Mutating a nanobody against a Streptosporangium anti-sigma factor antagonist

The target is an anti-sigma factor antagonist from Streptosporangium, or possibly one domain of it: MSDIPNNSGFHVRADTRGRCTTLHAAGALDYGSSPLLKEQTDAVLEAMDHPRLVIDLTEVTFCDSTGYGVLMYALTHVRRLAGTLILVGTSAVMRQRLNRLGVGELFDTRSTVEEAINAFPAPG

The starting nanobody is: EVQLVESGGGLVQPGGSLRLSCAASGFSLSTSVMSWVRQAPGKGLEWVADIVGIGGYTYYVDSVKGRFTISRDNAKKSLYLQMNSLRAEDTAVYYCARDDLRSPDPLAYDHRGQGTLVTVSS

The two are predicted to dock like this:
Amino acid sequence: MSDIPNNSGFHVRADTRGRCTTLHAAGALDYGSSPLLKEQTDAVLEAMDHPRLVIDLTEVTFCDSTGYGVLMYALTHVRRLAGTLILVGTSAVMRQRLNRLGVGELFDTRSTVEEAINAFPAPG
Amino acid sequence: EVQLVESGGGLVQPGGSLRLSCAASGFSLSTSVMSWVRQAPGKGLEWVADIVGIGGYTYYVDSVKGRFTISRDNAKKSLYLQMNSLRAEDTAVYYCARDDLRSPDPLAYDHRGQGTLVTVSS
């Protein structure tokens, strides 16, 4: 497993199972930390056509507009590659914020990583 | 009513610069994903750059990285494309467009303007 810490307060761990990569984010997702999540997202998107990406937010303790921005970035660019993005562990506060931003319905969200992995469409 | 109006195109020599503008109305620029796309004579639409309104993240097609900069001004409801070091292959009609994130087509746009012509010729 790769574990790529940004600083003492935020880190991302990547886990690939078959054709699916899960990015486990932990800590505050904000201006200072969002570049790490973006960098890891870019690595997944560059690795294959039709990427299957899970972003696990279960251990994210704070998310501001730059954090929500990187989630939108991930969605946009996964779609350009005809892939799928699933979010795991979004809090009620995060869901409300995404809805107030008008983008909540765009995200497929699941309760667990195993549920997300099982939700991807059949390999193409 | 959503409206997008591009301006700033023209004739320029190779190596030159132009700044394209897009006046946007009828929607929130700050929560949209906006793109510049271009169409060279006789060719299909090519995506050039986008900006994610939430957070301001940008992304570019490889052929323009380091030469073009997409930006926006939410207060002026404007999107911009600064084009430097222009090359003959940049000749195209440039459109600003709002991404249709609900479409399965990755190049789907639910609105675009009429376009502005950029001609790069010596």
């Amino acid at each position: 497993m790769s574990d790529i810490p940004n600083n003492s307060g935020f880190h991302v761990r990547a886990d690939t199972r078959g054709r699916c990569t899960t990015l486990h984010a932990a800590g505050a997702l904000d201006y200072g930390s969002s570049p790490l999540l973006k960098e890891q997202t870019d690595a997944v998107l560059e690795a294959m056509d039709h990427p299957r990406l899970v972003i696990d937010l279960t251990e994210v303790t704070f998310c501001d507009s730059t954090g929500y921005g990187v989630l939108m970035y991930a969605l946009t660019h996964v779609r350009r590659l005809a892939g799928t993005l699933i979010l795991v562990g979004t809090s009620a506060v995060m869901r409300q914020r995404l809805n107030r931003l008008g983008v909540g319905e765009l995200f497929d969200t699941r309760s667990t990583v195993e549920e997300a992995i099982n939700a991807f469409p059949a390999p193409g | 009513e959503v409206q997008l109006v591009e301006s700033g195109g023209g004739l320029v020599q190779p190596g030159g610069s132009l700044r394209l503008s897009c006046a946007a109305s009828g929607f929130s620029l700050s929560t949209s994903v906006m793109s510049w796309v271009r169409q060279a004579p006789g060719k299909g639409l090519e995506w050039v750059a986008d900006i994610v309104g939430i957070g301001g993240y940008t992304y570019y097609v490889d052929s323009v990285k380091g030469r073009f900069t997409i930006s926006r001004d939410n207060a002026k409801k404007s999107l911009y494309l600064q084009m430097n070091s222009l090359r003959a292959e940049d000749t195209a009609v440039y459109y600003c467009a709002r991404d249709d994130l609900r479409s399965p087509d990755p190049l789907a746009y639910d609105h675009r303007g009429q376009g502005t012509l950029v001609t790069v010729s010596s």

The site is almost entirely helical. It includes a largely nonpolar surface around target Tyr68, Gly69, Met72 and Tyr73, followed by the more polar Thr76, His77, Arg79 and Arg80, along with the hydrophobic Leu101, Val103 and Leu106. Residues are numbered sequentially along each chain, without an antibody numbering scheme. Every structure and every effect on binding described here comes from a computer prediction, not a measurement. Each variant is made from, and compared with, the best design so far, called the incumbent.

The first variant changes valine 33 to tyrosine in the nanobody's CDR1, where the valine only grazes target Met72 and Thr76. The mutation is predicted to be strongly deleterious. The calculation no longer settles on a reliable complex, so there are no new contacts to read. A light contact need not mean spare room, and the ring may simply be too large.

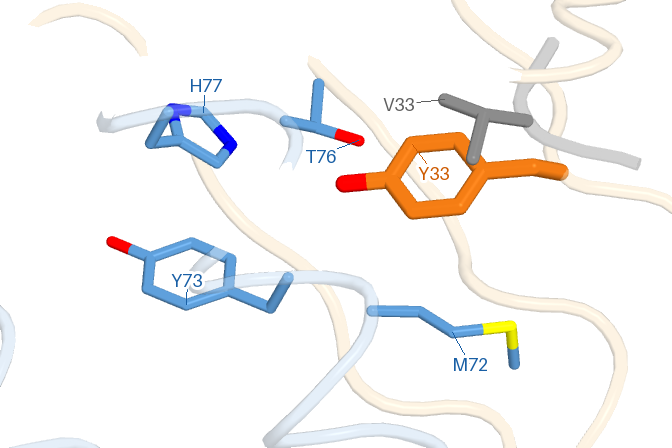
Valine 33 to tyrosine, with the old side chain in gray, the new one in orange, and target Met72, Tyr73, Thr76 and His77 in blue. Here and below, any dashes link polar atoms that lie close in one sampled model; some don't hold up in repeat predictions, and the text doesn't count them.

In CDR2, the next mutation is tyrosine 57 to glutamine. The tyrosine lies against target Lys38, Gly69, Val70 and Tyr73 and hydrogen bonds to the backbone of Thr66. Predicted binding is greatly reduced, and the nanobody cannot be placed with confidence. A glycine leaves a shallow hollow on a helix, which a flat ring probably covers much better than a flexible amide does.

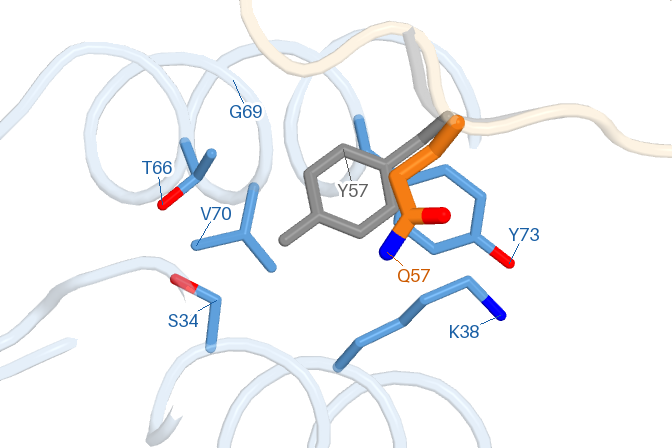
Tyrosine 57 to glutamine, overlaid on the incumbent's pose, with target Ser34, Lys38, Thr66, Gly69, Val70 and Tyr73.

Two residues along, a variant changes tyrosine 59 to histidine. This CDR2 tyrosine rests on target Tyr73 and His77. The calculation favors the mutation, and the variant becomes the incumbent. Histidine keeps the contact with His77 but gives up Tyr73, while nanobody Pro106 gains a contact with target Arg79. A smaller, more polar ring may fit more easily here, though the contacts do not establish why.

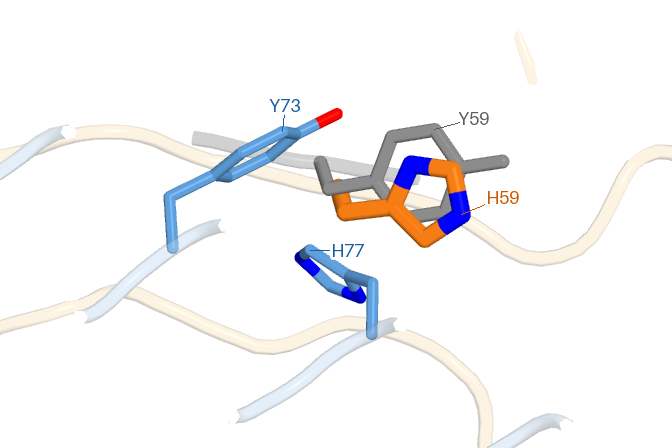
Tyrosine 59 to histidine, beside target Tyr73 and His77.

With His59 in place, the next variant changes isoleucine 54 to threonine. The CDR2 isoleucine nestles among target Tyr68, Gly69, Leu101 and Val103. This mutation is strongly disfavored, and no dependable binding arrangement emerges. Threonine keeps the branched shape but is shorter and carries a hydroxyl, so it probably underfills this hydrophobic patch and brings a polar group into it.

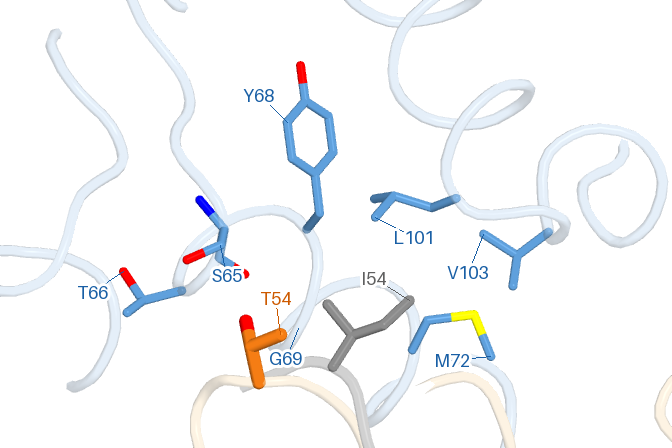
Isoleucine 54 to threonine, overlaid on the incumbent's pose, among target residues including Tyr68, Gly69, Leu101 and Val103.

In CDR3, mutating arginine 102 to asparagine replaces a side chain that forms a salt bridge with target Glu105 in the incumbent. Predicted binding falls sharply. The asparagine only brushes target Arg79 and Leu106. Elsewhere, nanobody Tyr57 gains a hydrogen bond to target Ser34, and nanobody Pro106 loses its contact with Arg79. The likely cost is the salt bridge, for which asparagine has neither the charge nor the reach.

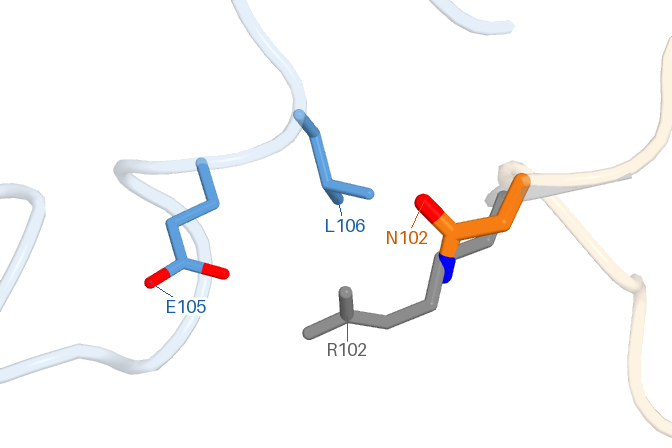
Arginine 102 to asparagine, with target Glu105 and Leu106.

Another CDR3 variant changes aspartate 99 to arginine, at a position where the aspartate forms a salt bridge with target Arg80. The mutation is predicted to be beneficial and joins His59 in the incumbent. The new arginine sits close to target Arg79 and Arg80, where like charges should repel, so its own contacts do not explain the gain. Adjustments elsewhere may contribute: nanobody His59 now meets target Tyr73, and nanobody Arg102 hydrogen bonds to the backbone of target Gly102. Against these, the backbone of nanobody Asp100 loses a hydrogen bond to Arg79.

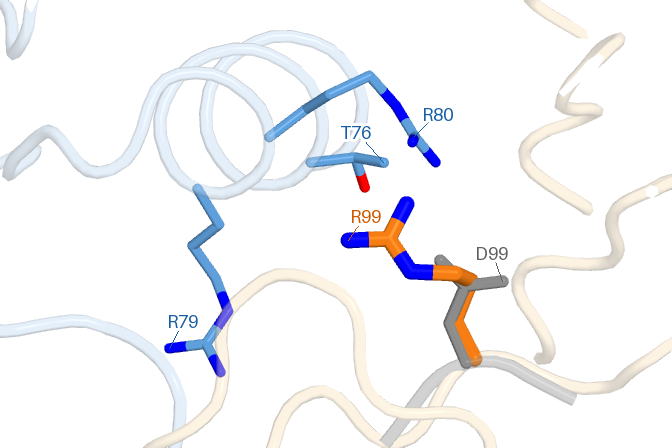
Aspartate 99 to arginine, with target Thr76, Arg79 and Arg80.

Further along CDR3, proline 106 to glutamate alters a residue that leans on target Arg79. The calculation strongly disfavors it. Despite its complementary charge, the glutamate makes only a glancing contact with Arg79, and nanobody Arg99 is no longer near that residue. Proline restricts the backbone, so replacing it may loosen a useful loop shape.

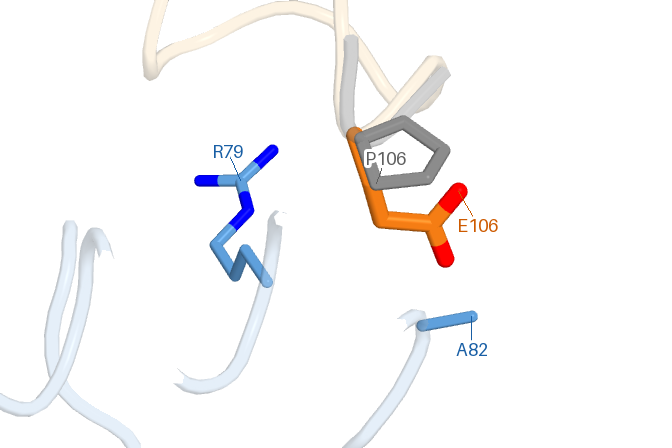
Proline 106 to glutamate, with target Arg79 and Ala82.

A variant at the same position changes proline 106 to tryptophan, again replacing the ring that touches target Arg79. Predicted binding is much reduced. Tryptophan finds no stable contact with the target, and nanobody Asp50 loses its salt bridge to target Arg80. New contacts, including hydrogen bonds from nanobody Tyr57 to target Ser34 and from nanobody His59 to Arg80, do not compensate. As with glutamate, a disturbed loop is a plausible cause.

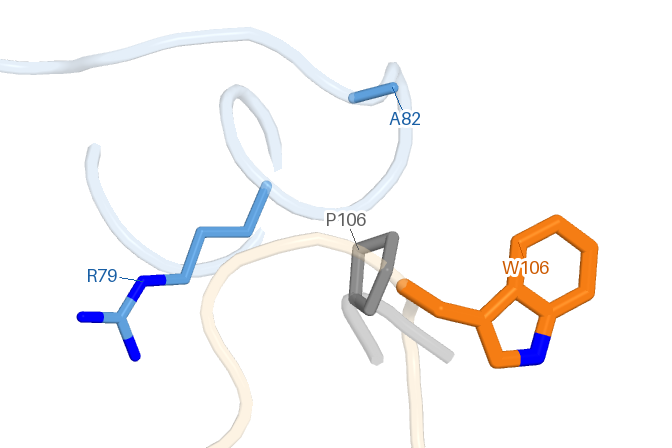
Proline 106 to tryptophan, with target Arg79 and Ala82.

Back in CDR2, the mutation is threonine 58 to proline. The threonine has only marginal contact with target Lys38 and Tyr73. The change is predicted to be deleterious. Proline still skims Tyr73, but nanobody Ile54 exchanges its contacts with target Gly69 and Val103 for Ser65. Proline's constrained backbone and missing amide hydrogen may distort CDR2 and shift Ile54 within its patch.

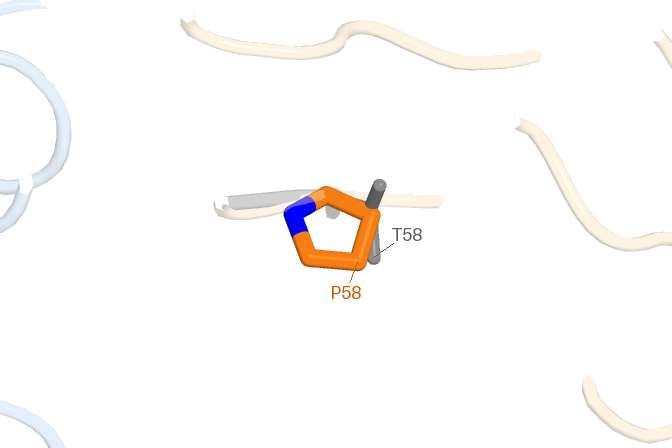
Threonine 58 to proline, with no target residue near enough to be drawn.

The next variant changes arginine 99 to phenylalanine, replacing the positive charge beside target Arg79 and Arg80. Predicted binding is improved, and the incumbent now carries His59 and Phe99. The ring packs against target Thr76, Arg79 and Arg80. On the nanobody, Ser35 gains a hydrogen bond to Arg80, Asp50 reaches Thr76, and Leu101 reaches target Leu75, while Arg102 and Ser103 lose hydrogen bonds and Pro106 leaves Arg79. Arginines offer aliphatic stems and flat cationic ends, both good partners for an aromatic ring. The order of preference here, phenylalanine over arginine over aspartate, suggests that packing matters more than charge pairing at this position.

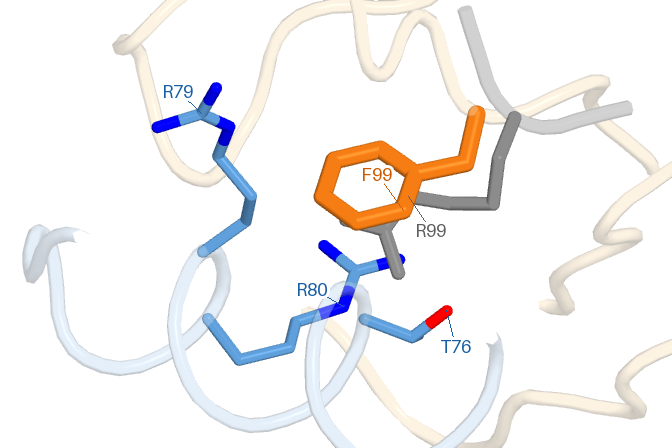
Arginine 99 to phenylalanine, with target Thr76, Arg79 and Arg80.

Nearby in CDR3 comes leucine 101 to tryptophan. The nanobody's leucine contacts target Leu75, Arg79 and Leu106, and its backbone hydrogen bonds to Arg79. This variant is heavily disfavored by the calculation. Tryptophan keeps the hydrogen bond and spreads across target Met72, Leu75, Thr76 and Leu106, but nanobody Pro106 and Tyr109 lose their packing against target Ala82 and Arg80, respectively. The larger ring may win its own contacts by displacing the rest of the loop.

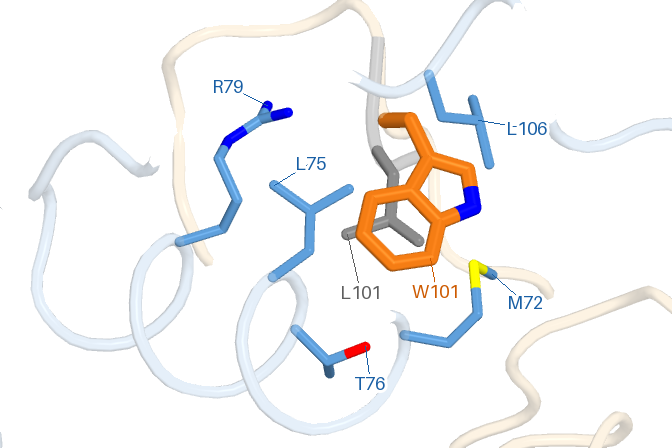
Leucine 101 to tryptophan, with target Met72, Leu75, Thr76, Arg79 and Leu106.

Mutating proline 104 to lysine changes a CDR3 residue in faint contact with target Arg79 and Ala82. The effect is predicted to be about neutral, and the incumbent stays. Lysine barely reaches Arg79. Nanobody His59 gains a hydrogen bond to target His77, while nanobody Pro106 loses contact with Ala82. The position probably lies far enough toward the rim to tolerate either side chain.

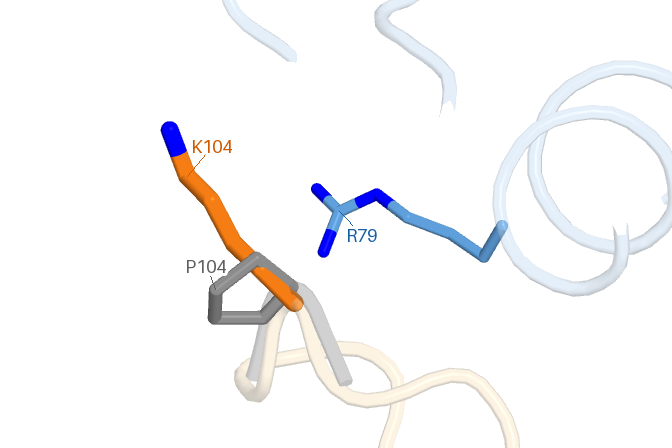
Proline 104 to lysine, with target Arg79.

The next mutation is proline 106 to leucine. In the current incumbent, this proline sits against target Arg80 and Ala82, and its backbone hydrogen bonds to Arg80. The calculation finds the change strongly deleterious. Leucine retains the hydrogen bond and the Ala82 contact, but neither it nor nanobody Tyr109 packs against Arg80. With acidic, aromatic and aliphatic replacements all disfavored, proline's particular geometry seems to be what counts.

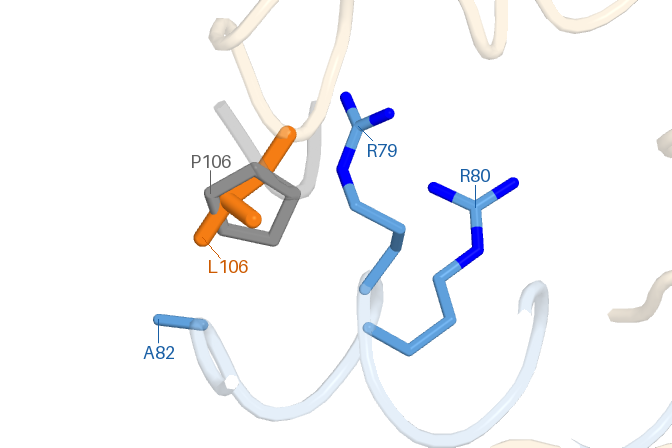
Proline 106 to leucine, with target Arg79, Arg80 and Ala82.

In CDR1, serine 35 to lysine replaces a residue that hydrogen bonds to target Arg80. Predicted binding drops steeply. Lysine makes no lasting target contact, and nanobody Asp50 loses both its salt bridge to Arg80 and its contact with target Thr76, bonding to target His77 instead. A long, positive side chain probably crowds or repels Arg80.

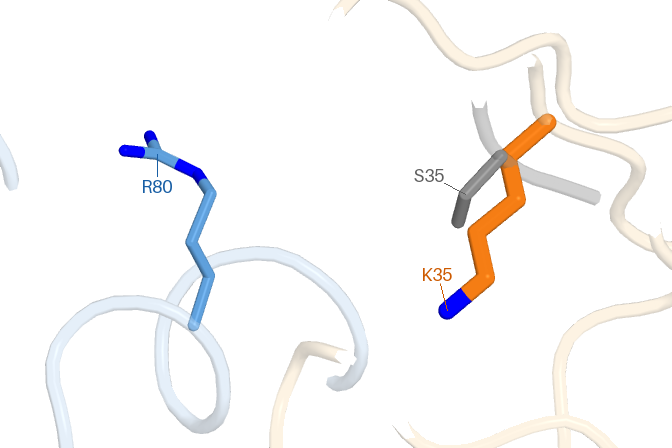
Serine 35 to lysine, with target Arg80.

In CDR2, a variant changes aspartate 50 to glutamate. The aspartate touches target Thr76 and forms a salt bridge with Arg80. The mutation is strongly disfavored by the calculation. Glutamate keeps these interactions and other nanobody residues gain contacts, although Tyr109 stops packing against target Arg80. The contacts do not readily explain so large a penalty, but the extra methylene may upset the spacing around that arginine.

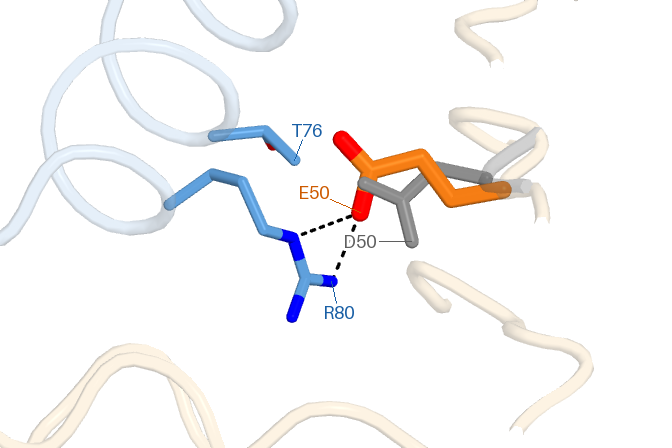
Aspartate 50 to glutamate, with target Thr76 and Arg80.

The best design carries tyrosine 59 to histidine and aspartate 99 to phenylalanine, the latter reached by way of arginine. Its predicted binding is far better than that of the starting nanobody, and its interface is modelled with confidence.

Its sequence is: EVQLVESGGGLVQPGGSLRLSCAASGFSLSTSVMSWVRQAPGKGLEWVADIVGIGGYTHYVDSVKGRFTISRDNAKKSLYLQMNSLRAEDTAVYYCARFDLRSPDPLAYDHRGQGTLVTVSS

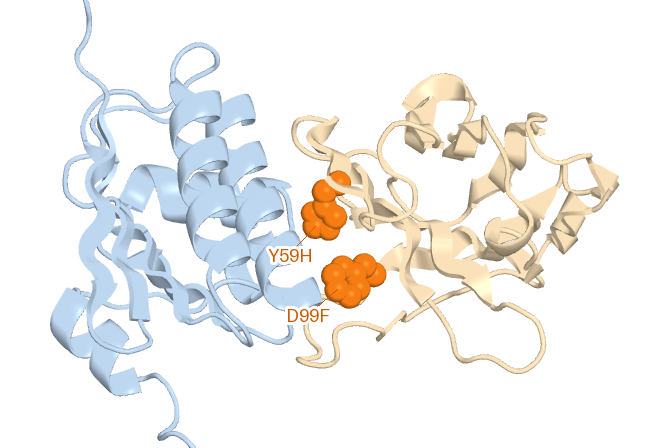
The final complex, with the target in pale blue, the nanobody in pale orange, and the mutated side chains His59 and Phe99 as orange spheres.

Against this target, the predictions favor a binder that covers the nonpolar helical surface with CDR2. That means a hydrophobic isoleucine at 54 against target Tyr68, Leu101 and Val103, a tyrosine ring at 57 over target Gly69, and histidine in preference to tyrosine at 59 beside target His77. They also favor enclosing target Arg80 with a small hydroxyl at 35, framework Trp47, a short acid at 50, an aromatic ring at 99, proline at 106 and Tyr109. Elsewhere in the binder's CDR3, they prefer the moderate bulk of leucine at 101 and the long, charged arginine at 102.

The changes to avoid, by the same predictions, are smaller polar residues at binder positions 54, 57 and 102, large rings at 33 and 101, longer side chains at 35 and 50, a proline at 58, and loss of the proline at 106. The target's arginines do not automatically call for acids: the calculation favors aspartate at 50, but at 99 it prefers a ring that can pack against them.